The target was a bacterial type II toxin-antitoxin system RelE/ParE family toxin.

Target sequence: MQFIETELFTEDVKKLLDDDEYHKLQVFMAQHPDCGDVIQETGGLRKMRWGARGKGKRSGVRIIYFHRSQRYEIRLLLIYQKGIKDDLTLQEKAVLRMLNERW

Starting antibody Fv, numbered sequentially along each chain: VH: QVQLVQSGAEVKKPGSSVKVSCKASGYIFFKKSIEWVRQAPGQGLEWMGIILPFFNVTDYNQRFKGRVTITADESTSTAYMELSSLRSEDTAVYYCARTGEENDAPLALWGQGTLVTVSS VL: DIVMTQTPLSLSVTPGQPASISCRSSQSLLESDGKNYLHWYLQKPGQSPQLLIYEASNRASGVPDRFSGSGSGTDFTLKISRVEAEDVGVYYCMQNLELPSTFGQGTKLEIK

Backbone model:
Amino acid sequence: MQFIETELFTEDVKKLLDDDEYHKLQVFMAQHPDCGDVIQETGGLRKMRWGARGKGKRSGVRIIYFHRSQRYEIRLLLIYQKGIKDDLTLQEKAVLRMLNERW
Amino acid sequence: QVQLVQSGAEVKKPGSSVKVSCKASGYIFFKKSIEWVRQAPGQGLEWMGIILPFFNVTDYNQRFKGRVTITADESTSTAYMELSSLRSEDTAVYYCARTGEENDAPLALWGQGTLVTVSS
Amino acid sequence: DIVMTQTPLSLSVTPGQPASISCRSSQSLLESDGKNYLHWYLQKPGQSPQLLIYEASNRASGVPDRFSGSGSGTDFTLKISRVEAEDVGVYYCMQNLELPSTFGQGTKLEIK
Repeated sequence: MQFIETELFTEDVKKLLDDDEYHKLQVFMAQHPDCGDVIQETGGLRKMRWGARGKGKRSGVRIIYFHRSQRYEIRLLLIYQKGIKDDLTLQEKAVLRMLNERW
Repeated sequence: QVQLVQSGAEVKKPGSSVKVSCKASGYIFFKKSIEWVRQAPGQGLEWMGIILPFFNVTDYNQRFKGRVTITADESTSTAYMELSSLRSEDTAVYYCARTGEENDAPLALWGQGTLVTVSS
Repeated sequence: DIVMTQTPLSLSVTPGQPASISCRSSQSLLESDGKNYLHWYLQKPGQSPQLLIYEASNRASGVPDRFSGSGSGTDFTLKISRVEAEDVGVYYCMQNLELPSTFGQGTKLEIK
């Protein structure tokens, strides 16, 4: 399984997860690449939760990603702290769709 | 009360840059996207680009060929649009706009507009 | 880019009479979620644009019920059942299915 990060994901994962926790996330995603819920109107982007280990008051992060099953590839688009952002708006979905389509 | 208040009118020379501010109030700034639209005198509306402040993700209308840069400052609840290499056809009113409070409709709340005049 | 075409470009209406504005897109604006990503705006003289109708048929908050939107796919219509003096301005349709978002050319509504 190949993981490909956006610049935004690369910057933010360093702020939210240490290297050991990020490695565990990658191992989990490689074993369960379709575990995230499909986000409608995004061309197949998925959203998953990843539990944090006491890294803050609120546990966990959300990862927005795309799984290209025929290419054995996971595109890591965004990572953010759970509880700060609930649902994506129509405009947010449109922008994230375009971000993935212009890969 | 939800408001978008833009910076004042500007007069610019060809080849220079302009940076228009859009200060948001009455809501959690990074919760909503900000879009920029311009209108040349007597002309229609032209979409320039969008920022998702929470994700710090932008997308631009390619007709500007990289001359537009949209940024946001969470600490001041302010979005900015910078247009570089100004030309006389860039003379326009520049608007910022936001999605609706309850319905996610695009461009539901608009700033008052900022006239940018480009003259030699 | 999706091209949005409005007809007519200018409309002169006697107060109390109906008005109808057509918007046509170069490709379908209907998505698999069952929604049409087509919206209508009014720009009154000297003002910023204001949202009238979103997702083809939903009136925005505070918009009088004499405004209605209909259509799906590529053909959309904005109707004003009884035009009033305050309805004067330029009407725009806009799509946000694909980026860049694009507007129609505008339809100027005037009172006879």

All structures and binding outcomes described here were predicted by computation, and none was measured.

## Round 1: heavy L52A/D104G

The starting Fv served as the first template. Heavy L52A/D104G shortened a CDR-H2 leucine that lay against target E92 and V95 and removed a CDR-H3 side chain that touched target T89. Predicted affinity decreased, and the pair was dropped. The variant could not be placed reliably on the target, so lost packing at either site was only a plausible explanation.

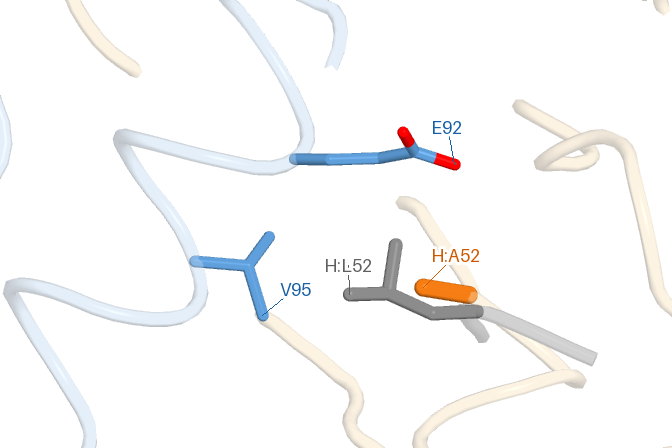
Heavy L52A beside target E92 and V95, with the old side chain in gray, the new one in orange and target residues in blue. Here and below, any dashes link polar atoms that lie close in one sampled model; the text follows the consensus of the predictions, so the two can differ.

## Round 2: heavy V57G and light E55L

Heavy V57G removed a CDR-H2 side chain resting on target L8, while light E55L changed a CDR-L2 residue with no consistent target contact. Predicted affinity stayed about the same, and the template was kept. The glycine only grazed target V95 and L99, and the leucine found no lasting partner. The binder shifted, with heavy K32 gaining a salt bridge to target D86 and heavy E35 losing its hydrogen bond to target Q91. Such exchanges may have offset one another.

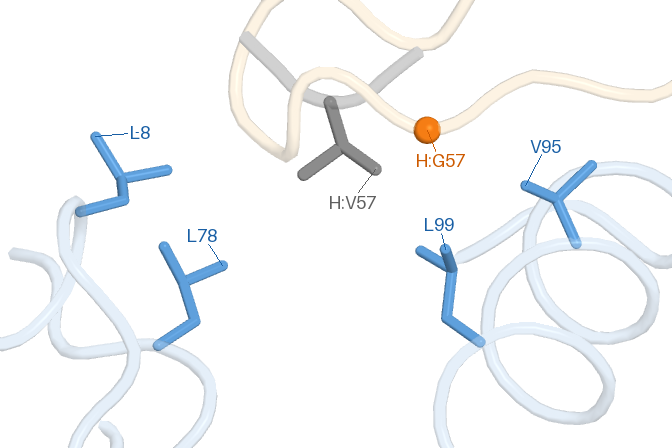
Heavy V57G with target L8, L78, V95 and L99.

## Round 3: heavy L52A/F55L

Heavy L52A/F55L shrank two CDR-H2 residues: the leucine that met target E92 and V95, and a phenylalanine seated among target I64, L78, Y80 and L88. The pair was predicted to weaken binding and was set aside. No dependable binding geometry emerged, but smaller side chains probably filled this largely nonpolar surface less well.

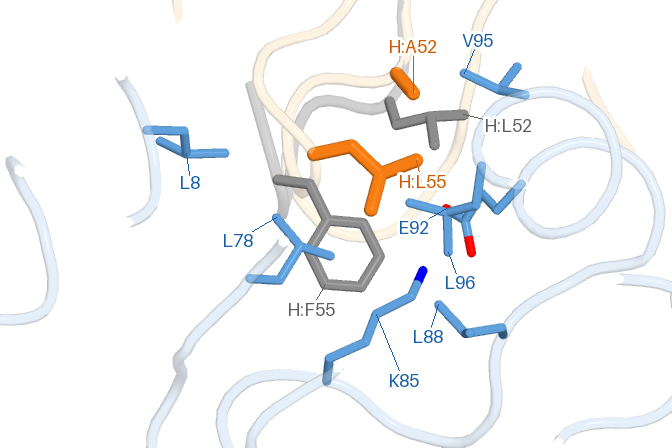
Heavy L52A/F55L near target L8, L78, L88, E92 and V95.

## Round 4: heavy F55H

Heavy F55H put an imidazole in place of the phenyl ring that contacted target I64, L78, Y80 and L88. Predicted affinity decreased sharply, leaving the template unchanged. The histidine's contacts were uncertain. Although aromatic, histidine is smaller and more polar than phenylalanine, and burying its nitrogens in a hydrophobic patch would likely be costly.

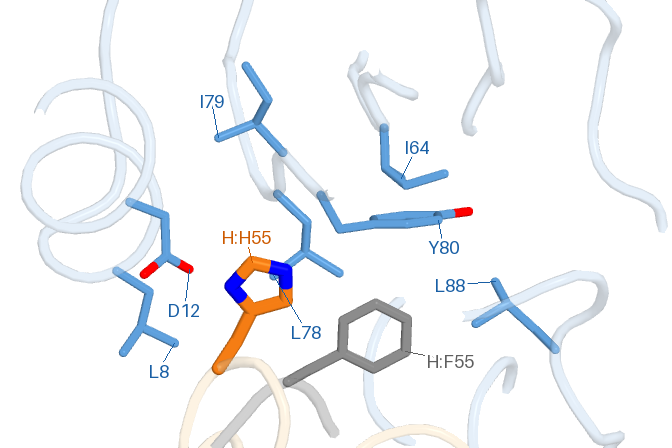
Heavy F55H among target I64, L78, Y80 and L88.

## Round 5: heavy F30T/L52A

In heavy F30T/L52A, threonine replaced a CDR-H1 ring lying on target I84, and alanine replaced the leucine beside target E92 and V95. Together they were predicted to weaken binding, so the variant was not kept. Its position on the target was unresolved, and this round alone could not divide the effect between the substitutions.

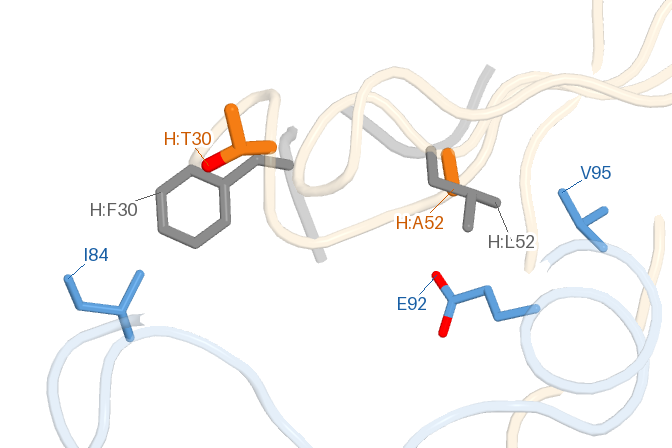
Heavy F30T/L52A with target I84, E92 and V95.

## Round 6: heavy D104E and light L99D

Heavy D104E lengthened the acid next to target T89, and light L99D put a charge where a CDR-L3 leucine had covered target A94 and V95. A large decrease in predicted affinity followed, and both were discarded. The model gave no trustworthy contacts. Forcing a carboxylate against nonpolar helix residues was a likely penalty, though the longer glutamate may also have fitted poorly.

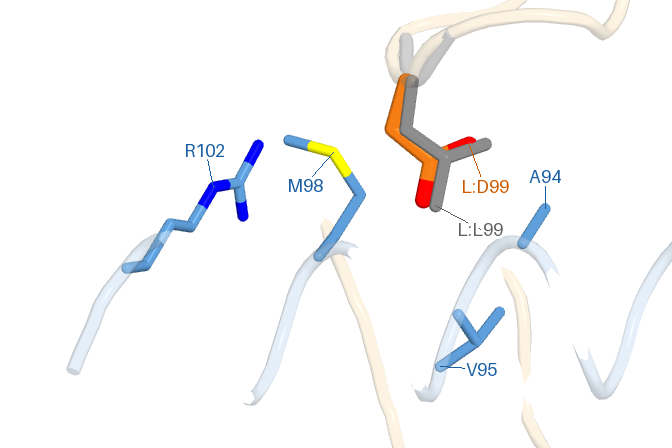
Light L99D, superimposed on the template's pose, with target A94, V95, M98 and R102.

## Round 7: heavy L52N/V57L

Heavy L52N/V57L introduced an amide where leucine had touched target E92 and V95, and enlarged the valine on target L8. Predicted affinity decreased, and the template stood. With no reliable complex to inspect, one reading was that polar asparagine made a poor partner for target V95, although an effect of the added bulk at heavy 57 could not be excluded.

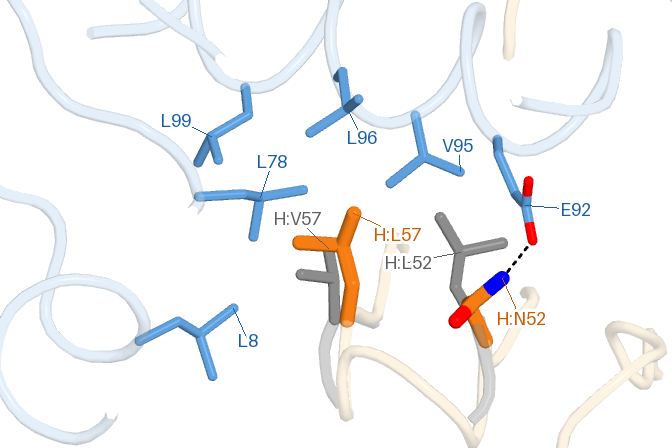
Heavy L52N/V57L near target L8, E92, V95 and L99.

## Round 8: heavy K31E/D104M

Heavy K31E/D104M reversed the charge of a CDR-H1 residue that made a backbone hydrogen bond to target K85, and swapped the aspartate at target T89 for methionine. The combination was predicted to weaken binding and went no further. Its contacts could not be assigned. A backbone bond does not in itself require lysine, so altered charge or the fit of methionine may have mattered more.

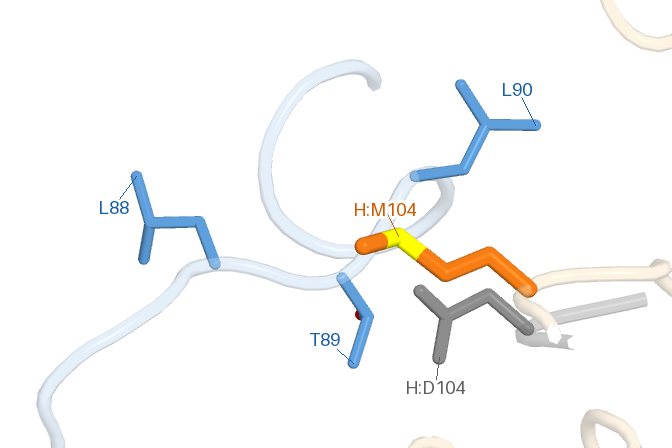
Heavy D104M beside target L88, T89 and L90.

## Round 9: heavy L52T/T99I

Heavy L52T/T99I changed the leucine against target E92 and V95, along with a CDR-H3 threonine that only brushed target Q91. Predicted affinity decreased, so neither was retained. The binding arrangement was uncertain. Threonine, shorter and more polar, may have failed to reproduce the packing of heavy L52, but the isoleucine's share was unknown.

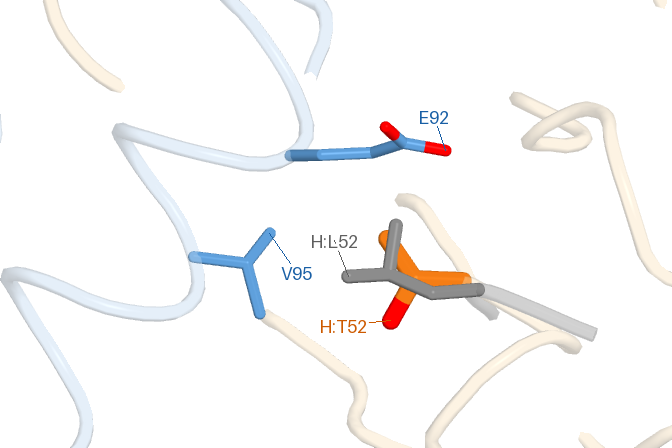
Heavy L52T with target E92 and V95.

## Round 10: light L99I

Light L99I exchanged the leucine on target A94 and V95 for its isomer. This was predicted to weaken binding, and leucine stayed. No dependable contacts were available to explain the result. Isoleucine is similarly hydrophobic but branches closer to the backbone, which suggested that shape mattered against this part of the target helix.

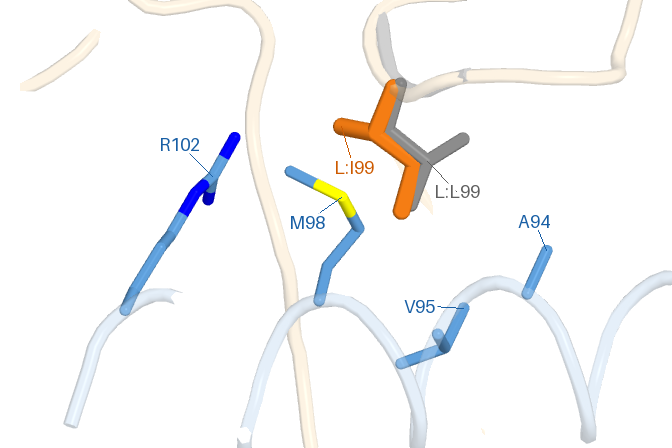
Light L99I, overlaid on the template's pose, near target A94, V95, M98 and R102.

## Round 11: heavy I50S/L52Y

Heavy I50S/L52Y placed a small polar residue where isoleucine had met target Q91 and V95, and a large ring where leucine had met target E92 and V95. Predicted affinity decreased greatly, and the pair was rejected. The model did not settle on a credible complex. Serine may have left a gap, tyrosine may have crowded the helix, or both.

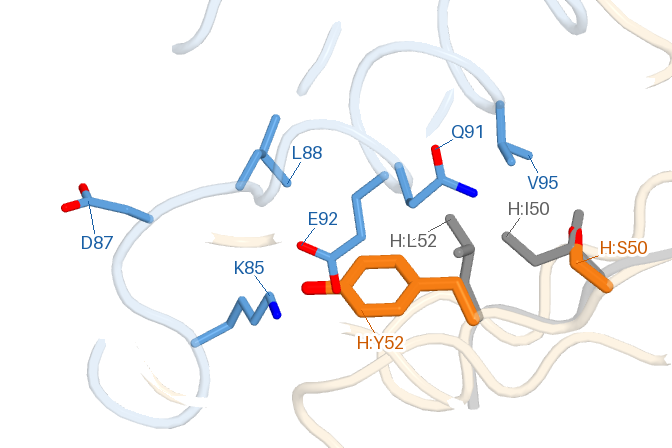
Heavy I50S/L52Y, placed in the template's pose, with target L88, Q91, E92 and V95.

## Round 12: heavy L52A

Heavy L52A, this time alone, trimmed the side chain contacting target E92 and V95. It was predicted to weaken binding and was not adopted. Although the new contacts were unclear, this isolated a cost that could have accounted for rounds 1, 3 and 5. Every variant lacking this leucine fared worse, consistent with a need for a medium-sized nonpolar side chain.

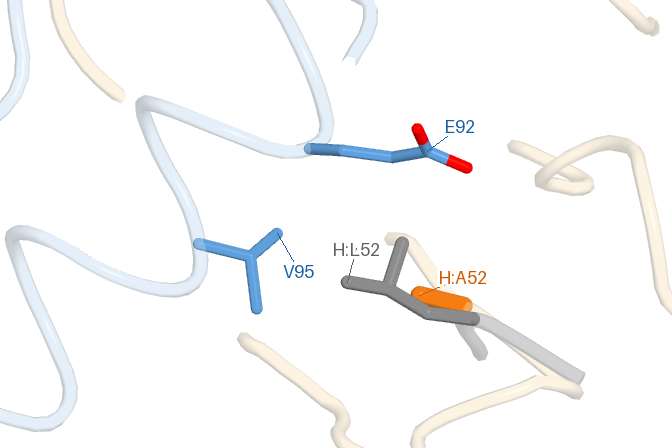
Heavy L52A facing target E92 and V95.

## Round 13: light Y37L

Light Y37L replaced a CDR-L1 tyrosine that leaned on target L90. Predicted affinity was essentially unchanged, and the template kept its tyrosine. Leucine still reached target L90, suggesting that a nonpolar contact sufficed. Elsewhere, light S32 and the backbone of light L97 gained hydrogen bonds to target E41 and R97, respectively, while heavy K31 lost its bond to target K85.

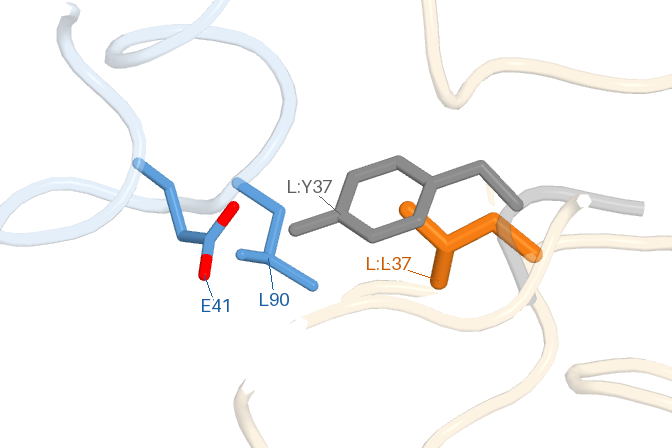
Light Y37L with target E41 and L90.

## Round 14: heavy F30T

Heavy F30T by itself replaced the phenylalanine lying on target I84. Predicted affinity increased, and the variant became the template. Threonine formed a hydrogen bond to the backbone of target I84, so a small hydroxyl group may have suited this loop better than a bulky ring. Packing also rearranged: heavy S33 met target E92, light L99 met target Q91, and heavy V57 moved from target L8 to V95. In round 5, heavy L52A had apparently masked the benefit.

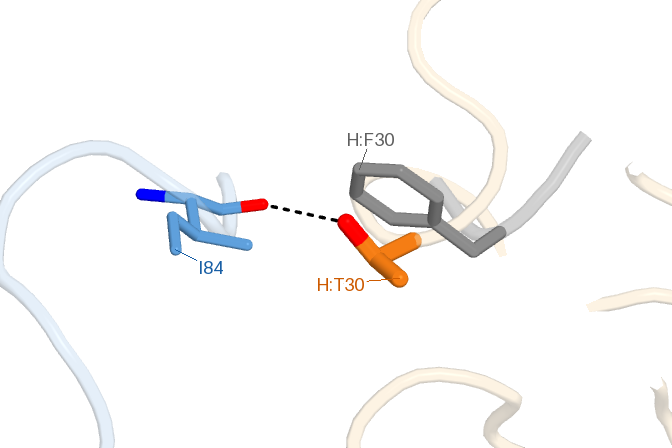
Heavy F30T beside target I84.

## Round 15: heavy D104H and light Y37L

Heavy D104H replaced the aspartate at target T89, and light Y37L replaced the tyrosine on target L90. The pair was predicted to weaken binding severely and was dropped. No reliable placement was obtained. Because light Y37L had been tolerated alone, albeit on the earlier template, histidine was the likelier cause, perhaps through its bulk or the loss of negative charge.

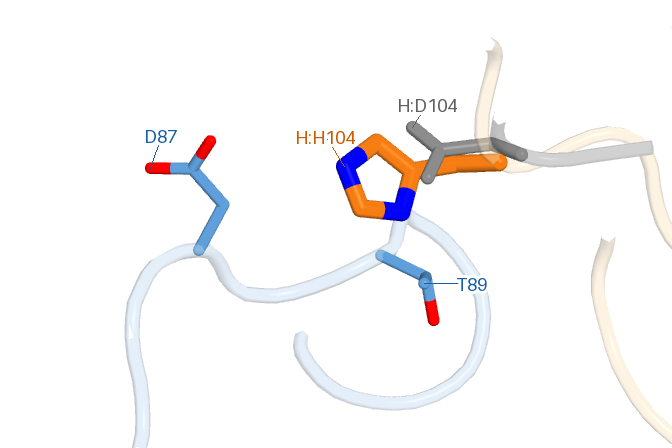
Heavy D104H near target D87 and T89.

## Round 16: heavy K32N and light E31H

Heavy K32N removed a CDR-H1 lysine that formed a salt bridge with target D86, and light E31H removed a CDR-L1 acid close to the similarly charged target E41. Predicted affinity increased, and both entered the template. The histidine settled against target L90, whereas the asparagine only skimmed target E92. Heavy I28 and F55 also picked up target I84 and I64, respectively. Relief of charge repulsion and added packing may have outweighed the lost salt bridge, but neither substitution was tested alone.

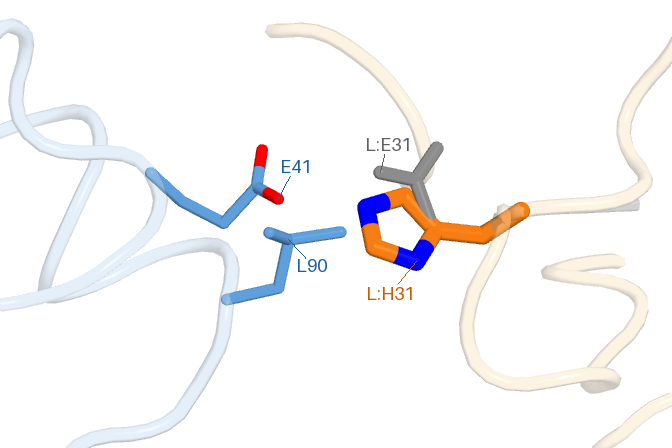
Light E31H with target E41 and L90.

## Round 17: heavy F54I/T58A

Heavy F54I/T58A changed a CDR-H2 phenylalanine against target Y80 and K85, and a threonine in marginal contact with target V95 and R102. The pair was predicted to strengthen binding and was carried forward. Isoleucine kept the ring's partners and added target I84, while alanine remained peripheral, near target V95 and M98. Hydrogen bonds appeared from heavy T30 to the target I84 backbone and from the heavy S33 backbone to target E92, though heavy F55 lost target I64 and L88. The branched side chain may have fitted the target loop more closely, but its effect could not be separated from the alanine's.

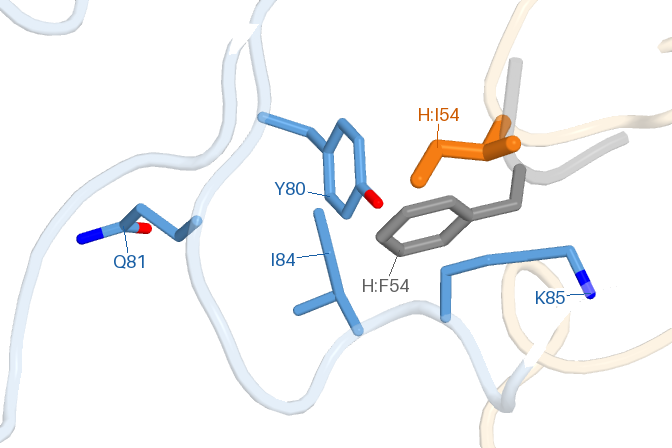
Heavy F54I among target Y80, Q81, I84 and K85.

## Round 18: light L97T

Light L97T made a CDR-L3 residue at the fringe of target L90 smaller and more polar. Predicted affinity hardly moved, and the template was retained. Threonine's contact with target L90 was similarly faint, so this side chain probably contributed little.

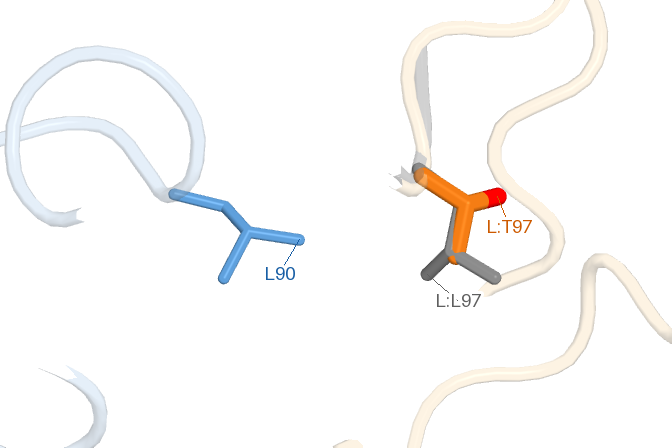
Light L97T beside target L90.

## The resulting design

The best design was the round 17 variant, carrying heavy F30T/K32N/F54I/T58A and light E31H. Its predicted affinity was far higher than that of the starting Fv, and its interface was modelled with moderate confidence.

Final sequence: VH: QVQLVQSGAEVKKPGSSVKVSCKASGYIFTKNSIEWVRQAPGQGLEWMGIILPIFNVADYNQRFKGRVTITADESTSTAYMELSSLRSEDTAVYYCARTGEENDAPLALWGQGTLVTVSS VL: DIVMTQTPLSLSVTPGQPASISCRSSQSLLHSDGKNYLHWYLQKPGQSPQLLIYEASNRASGVPDRFSGSGSGTDFTLKISRVEAEDVGVYYCMQNLELPSTFGQGTKLEIK

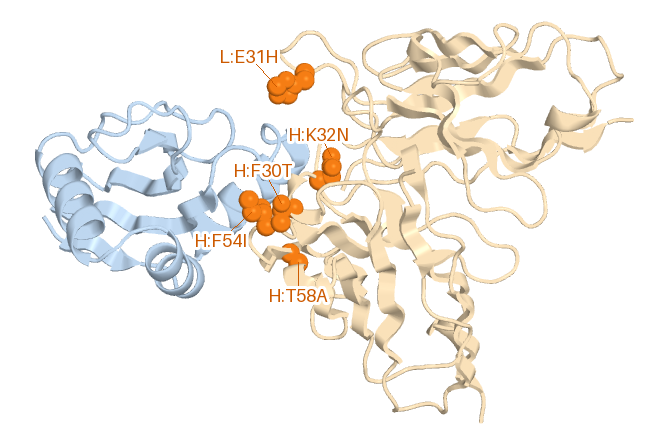
The whole final complex, with the target in pale blue, the binder in pale orange and side chains that differ from the start as orange spheres.

## What the predictions favored

The predictions favored a hydrophobic center built on CDR-H2. Heavy L52 lay on the target helix at E92 and V95, heavy F55 sat among target L8, L78, Y80 and L96, and heavy I54 spanned target Y80, I84 and K85. Light L99 met the same helix at target Q91 and A94, where leucine was preferred even to isoleucine. Single substitutions gave the clearest support for keeping heavy L52, heavy F55 and light L99.

Around that center, the target's loops were best matched by a small hydrogen-bonding residue at heavy 30 and, on evidence from paired substitutions only, aspartate at heavy 104 against target T89. Target L90 accepted tyrosine or leucine at light 37 and gained a partner in light H31. Heavy 57, light 55 and light 97 appeared more permissive.

The predictions argued against shrinking heavy 52, putting a polar ring at heavy 55 or altering the branching at light 99. Less directly, they disfavored polar or bulky residues at heavy 52, replacing heavy D104, and placing an acid either at light 99 or at light 31 beside target E41.